Client: My target is a bacterial Fe-S oxidoreductase: MRDSYKQMLDRASAKTQETSKFFKKLKKIKTAELDNLFLERHIRYSSEIDCLDCANCCRGTGPLIKERDIKRLSKSLSMKPGEFTDTYLQVDEEGDMIFREMPCPFIAGNNYCIVYEDRPTACREYPHTDRQKIAKYLGPTLKNYSICPIVYLVIEDLKKTIP

The starting design is a 90-residue minibinder: NEFRIKRRFLLNVLRQLKKQPFSSQEEFEAAVDEVAESEKSKYTEEQYEKGKQSLKKILDILAEDDDVNFLKDFFSDEDELKEYVYLYDF

A model of the two together, with the target as the first chain:
Amino acid sequence: MRDSYKQMLDRASAKTQETSKFFKKLKKIKTAELDNLFLERHIRYSSEIDCLDCANCCRGTGPLIKERDIKRLSKSLSMKPGEFTDTYLQVDEEGDMIFREMPCPFIAGNNYCIVYEDRPTACREYPHTDRQKIAKYLGPTLKNYSICPIVYLVIEDLKKTIP
Amino acid sequence: NEFRIKRRFLLNVLRQLKKQPFSSQEEFEAAVDEVAESEKSKYTEEQYEKGKQSLKKILDILAEDDDVNFLKDFFSDEDELKEYVYLYDF
Repeated sequence: MRDSYKQMLDRASAKTQETSKFFKKLKKIKTAELDNLFLERHIRYSSEIDCLDCANCCRGTGPLIKERDIKRLSKSLSMKPGEFTDTYLQVDEEGDMIFREMPCPFIAGNNYCIVYEDRPTACREYPHTDRQKIAKYLGPTLKNYSICPIVYLVIEDLKKTIP
Repeated sequence: NEFRIKRRFLLNVLRQLKKQPFSSQEEFEAAVDEVAESEKSKYTEEQYEKGKQSLKKILDILAEDDDVNFLKDFFSDEDELKEYVYLYDF
């Protein structure tokens, strides 16, 4: 992980209580206005953060894997879909497909994702700061604030914009 | 795997809290503690304490002033509840 990203996440961890209080202010903003504020910053900071030089979320719980993810990844790895599933996946207690083991099997020793271009949809959509009705997802967003540099930058920019 | 266990804990507790009405903040807080305690034996002490911490952060963010029944209609169906917890626990 790049040192500047690590520093961002260290700052986020120290500010969790302050940020939780700030999120209560966000709940009072009109839904459409808040969505636009988040979307604009999501787009900007997603372009500035290099996820190939971060990989912090790859050490967490991991993505839900859908059938279209299996098809894409098995093709990328020159495996049959059944072979891919048997090698890398399991069914969890809720009936969902997830990786057998964490950290993610596709994170390399240098924190690179070896399947980045074909990564699961959940990884592609993470950290979800571009969702409509974002106020409903402030809980997950607060968790991700100390995990993802994109979320850190989005929230710190919002703190400057919304007194 | 630690985060997956939090997902299971959060789903089970939120499902239970969503089903019942509350008349006061004191009643709501008591129910949170009771429902969380009912799940305790399924986890190690460390797993349980981390699950409780996550639950309290979620409930604090979701809470509405003057509405102790904010969970009743917050999730329109089981699929939305499940998605919310998965987004939280990813």

What does the site look like?

Consultant: Binder helix 3 meets a nonpolar patch formed by target F23, L138, G139 and L142. Helix 5 runs past target Y137 and P140, while helix 1 faces the target's acidic D92, E93 and E94. All structures and binding effects here come from computation, not experiment.

Client: What happens with the binder replacements I61→F and V68→P?

Consultant: Computed binding goes up sharply, making this the incumbent. In helix 3, F61 keeps isoleucine's contacts with the nonpolar patch and also leans against target K27, so the larger ring may cover this surface better. Loop position 68 has no lasting target contact before or after, though proline could stiffen the loop. Either replacement may contribute.

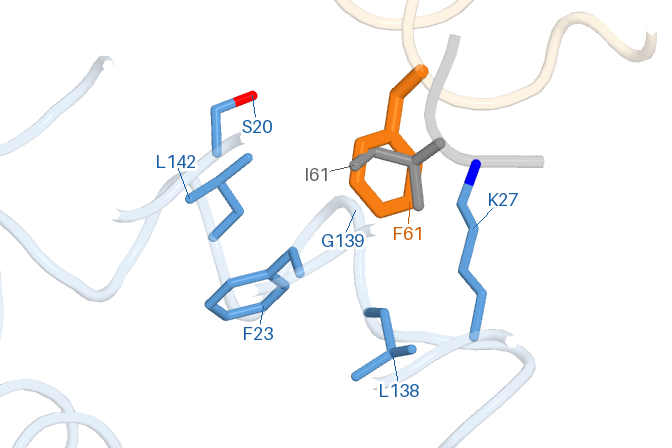
Binder I61→F, with the old side chain gray and the new orange, beside target F23, K27, L138 and L142 in blue. In every panel, a dashed line is a polar contact in that particular model; the discussion ignores those that don't recur across predictions.

Client: How about E83→R with F90→L?

Consultant: The pair is predicted to be very damaging. In helix 5, E83 forms a salt bridge with target R131 and a hydrogen bond with target Y137. Arginine loses both and brings a like charge near target K66. At the binder's tail, leucine keeps target Y126 but trades G62 and P63 for T61, and the binder shifts.

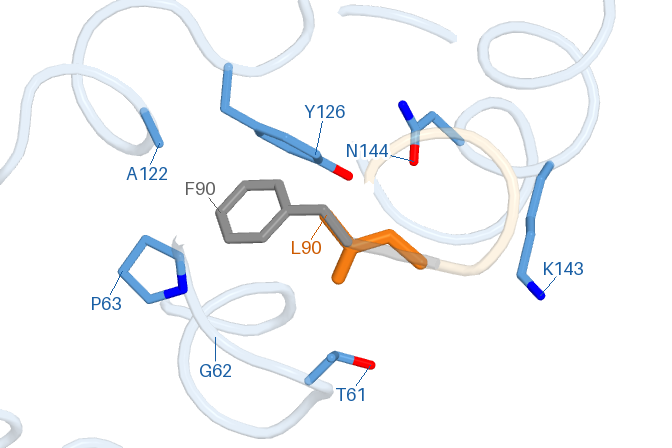
Binder F90→L near target T61, G62, P63 and Y126.

Client: And I58→F with E64→L?

Consultant: That design underperforms badly in silico. Position 58, in helix 3, makes no stable target contact either way. The new loop leucine reaches target K27, while binder F61 loses its packing and backbone hydrogen bond there, so the added contact may displace better ones.

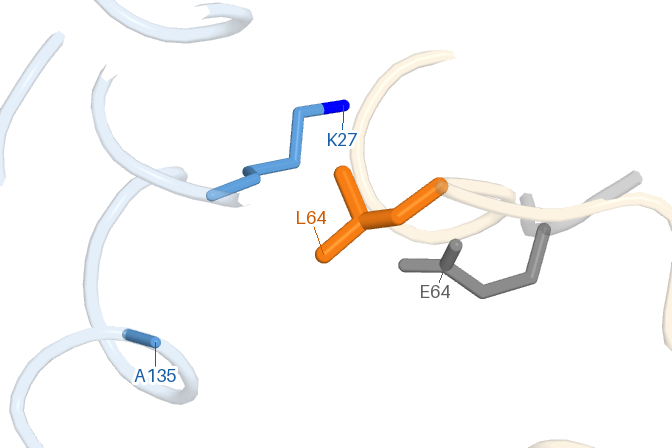
Binder E64→L near target K27 and A135, with the old binder overlaid on the new pose.

Client: What do R8→K and F61→Y do?

Consultant: They are computed to be strongly unfavorable. In helix 1, lysine touches target E93 just as arginine does. Tyrosine retains the nonpolar patch but stops resting against target K27. Its hydroxyl may suit these oily surroundings poorly, though the contacts hardly explain so large a drop.

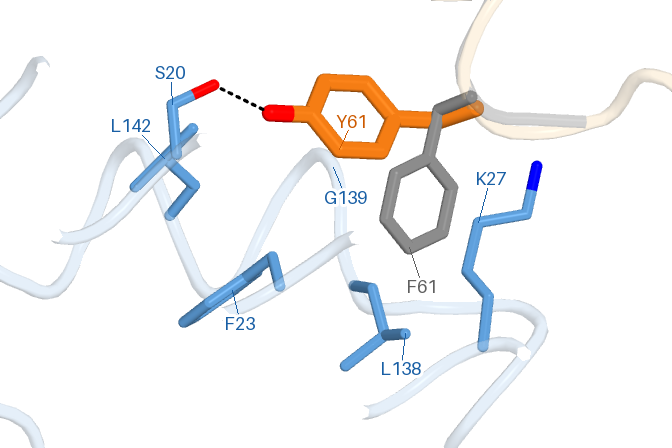
Binder F61→Y near target F23, K27 and L142, with the old binder superimposed on the new pose.

Client: Suppose E83→R comes with Y86→I?

Consultant: Computed binding goes down steeply. No reliable arrangement of the complex emerges, so the new contacts are unknown. Both replacements remove polar groups that helix 5 uses in the incumbent: E83 pairs with target R131, while Y86 hydrogen-bonds to target D92 and D96, besides lying against target L64.

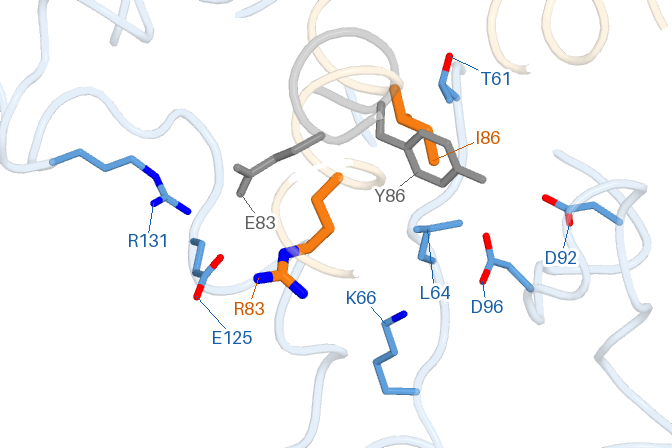
Binder Y86→I and E83→R with target L64, K66, D92, D96 and R131.

Client: What about R4→S and D89→T?

Consultant: This round is predicted to be advantageous, and its design becomes the incumbent. In helix 1, serine gives up a salt bridge to target E93 and only grazes target D92 and I98. In helix 5, threonine lets go of target T61. However, binder N1 gains a hydrogen bond to the backbone of target F99 and contact with M102, while binder F3 reaches target G62. The smaller residue at 4 may let the N-terminus settle closer, but neither replacement is tested alone.

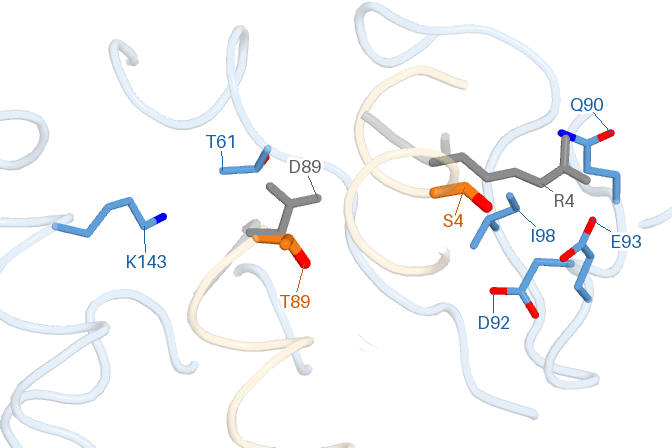
Binder R4→S and D89→T with target T61, D92, E93 and I98.

Client: How do E80→Q and Y84→Q fare?

Consultant: They underperform in silico. Both lie in helix 5. At 80, a salt bridge to target K136 becomes a hydrogen bond. At 84, glutamine bonds to that lysine's backbone but abandons the ring's contact with target Y137 and P140. Hydrogen bonds seem a poor exchange for charge pairing and aromatic surface here.

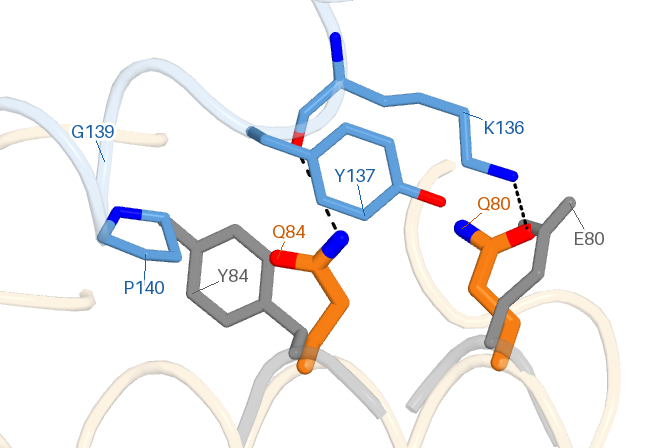
Binder Y84→Q and E80→Q beside target K136, Y137 and P140.

Client: And Y84→T together with F90→Y?

Consultant: That is predicted to be very harmful. The short threonine only brushes target Y137. Binder Y90 keeps a backbone hydrogen bond to target K143 but leaves phenylalanine's seat among target T61, P63, A122 and Y126, and the binder moves. That niche may have no room for a hydroxyl.

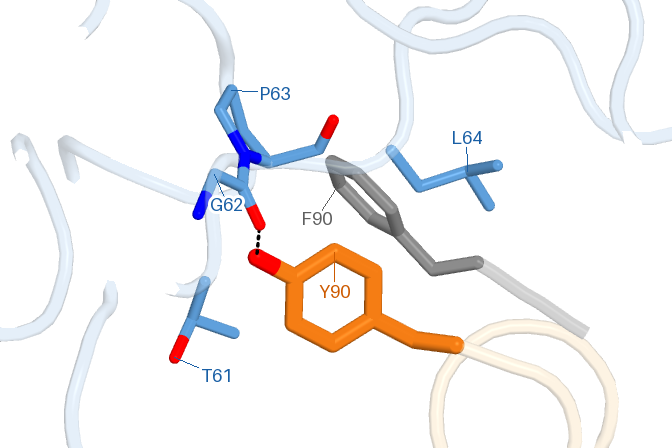
Binder F90→Y near target T61, G62 and P63, with the old binder overlaid on the new pose.

Client: What comes of F61→V and L87→V?

Consultant: Computed binding goes down. Of the target's nonpolar patch, V61 reaches only G139. In helix 5, V87 preserves leucine's contacts with target H128, Y137 and P140, so lost coverage at 61 is the likelier cause.

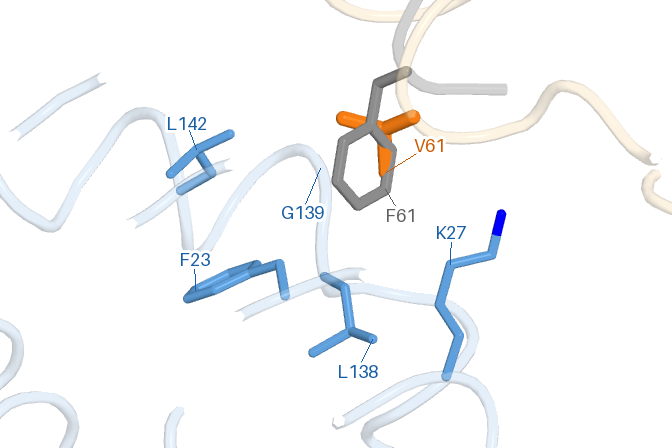
Binder F61→V facing target F23, L138, G139 and L142.

Client: What about L11→S with E83→Q?

Consultant: The result is computed to be highly unfavorable. In helix 1, serine retains little of leucine's contact with target E94. Glutamine at 83 has roughly glutamate's shape without its charge, and it loses the bonds to target R131 and Y137. Alongside the arginine rounds, this suggests that the negative charge matters.

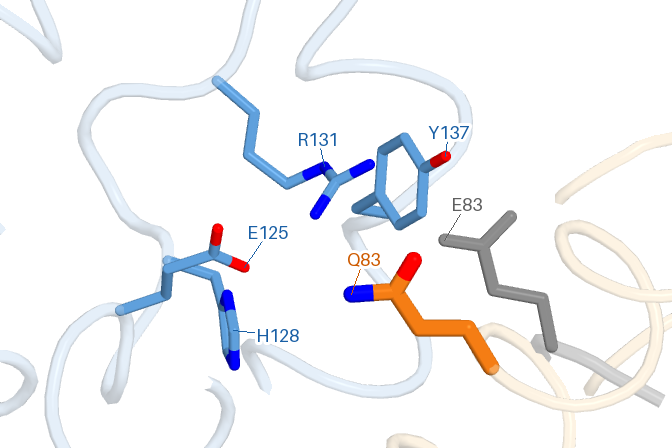
Binder E83→Q near target H128, R131 and Y137.

Client: And K82→R plus Y88→F?

Consultant: In silico, it underperforms by a wide margin. In helix 5, R82 improves on lysine's glancing contact, bonding to the backbone of target E94 and pairing with target D96. Binder F88 stays on target G139 and P140 but loses K143. Binder N1 also loses its contacts, so the losses apparently outweigh the new bonds.

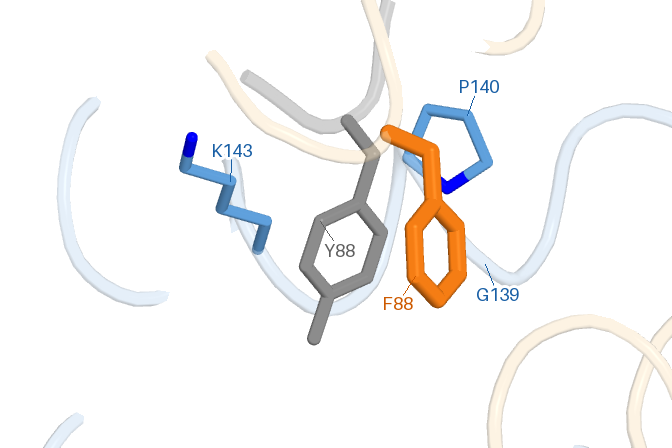
Binder Y88→F beside target G139, P140 and K143.

Client: What if Y88→F accompanies F61→V?

Consultant: The combination is predicted to be severely damaging. V61 again uncovers most of the patch, but this time F88 keeps all of tyrosine's contacts. The drop exceeds that of the other V61 design, hinting that the hydroxyl at 88 matters, although the contacts do not show why.

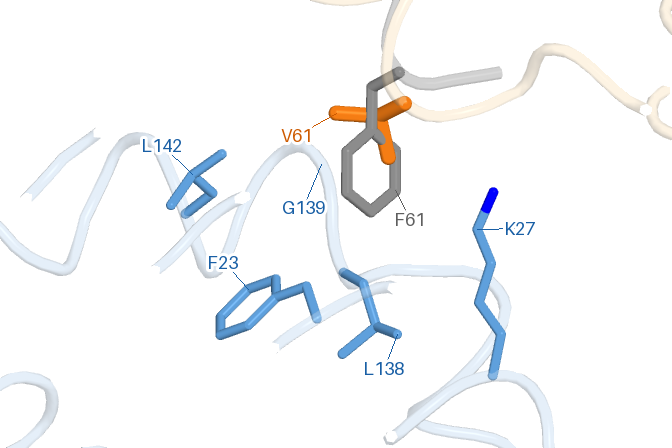
Binder F61→V with target F23, K27, G139 and L142.

Client: How does the design respond to P68→V and T89→D?

Consultant: Computed binding goes down a long way. Both restore starting residues. Position 68 still makes no lasting target contact, and D89 merely skims target T61 and K143, yet the binder shifts and its N1 detaches. At least one of P68 and T89 appears to matter indirectly, perhaps by shaping the binder.

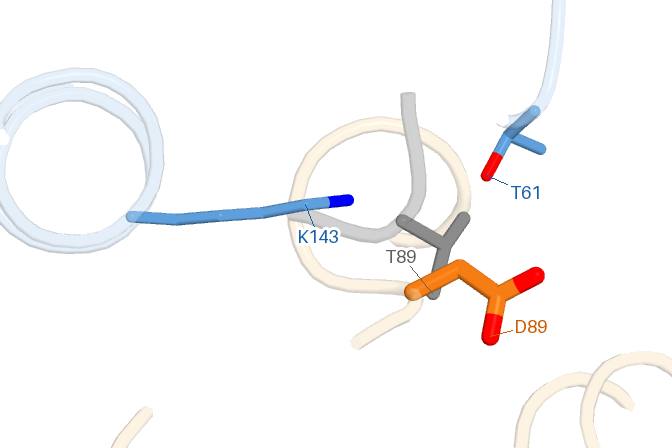
Binder T89→D near target T61 and K143.

Client: What about F74→E and L87→N?

Consultant: They are predicted to be markedly harmful. In helix 4, glutamate preserves phenylalanine's contact and backbone hydrogen bond with target K136. Asparagine at 87 loses target Y137 and scarcely reaches H128 and P140. A polar amide probably suits those rings less well than leucine does.

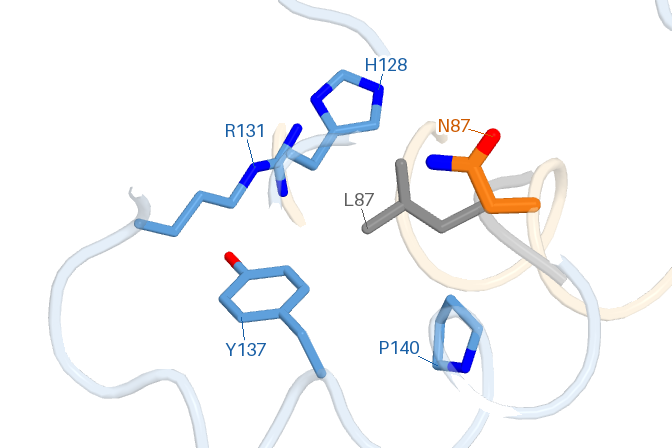
Binder L87→N among target H128, Y137 and P140.

Client: And L87→N with F61→I?

Consultant: This pair is computed to be very unfavorable. Binder N87 retains only target P140. Binder I61 keeps its backbone hydrogen bond to target K27 but nestles against target F23 alone, less than isoleucine covers in the starting design. Binder Y84 also loses target Y137, suggesting that the neighboring contacts loosen together.

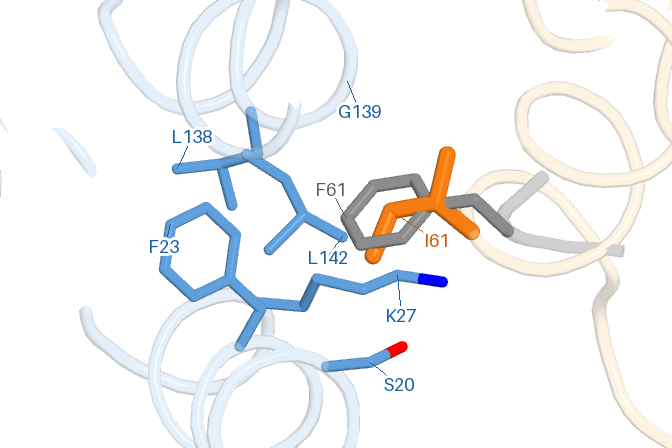
Binder F61→I beside target F23, K27, L138 and L142.

Client: Which design comes out best overall?

Consultant: It is the incumbent carrying R4→S, I61→F, V68→P and D89→T, which far outperforms the start in silico and has a confidently predicted interface: NEFSIKRRFLLNVLRQLKKQPFSSQEEFEAAVDEVAESEKSKYTEEQYEKGKQSLKKILDFLAEDDDPNFLKDFFSDEDELKEYVYLYTF

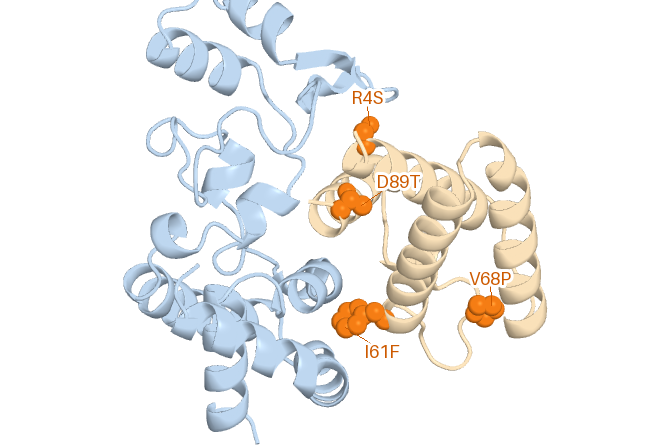
The whole final complex, with the target pale blue, the binder pale orange and side chains that differ from the start as orange spheres.

Client: So what does this target want from a binder?

Consultant: Since the replacements come in pairs, single-residue preferences are inferences. The predictions favor phenylalanine at binder 61, across the target's F23, L138 and L142 patch, and another at 90, against target P63 and Y126. Along helix 5, they favor tyrosines at 84 and 88 and a nonpolar residue such as leucine at 87, all gathered around target P140. Acidic residues at 80 and 83 complement target K136 and R131.

They also favor keeping P68 and T89, despite their lack of steady target contact, and S4, with binder N1 and F3 seated against target M102. They argue against shrinking the rings at 61, 84 and 90, adding hydroxyls at 61 or 90, making 87 polar, neutralizing or reversing the charge at 83, and gaining peripheral contacts at the expense of these central ones.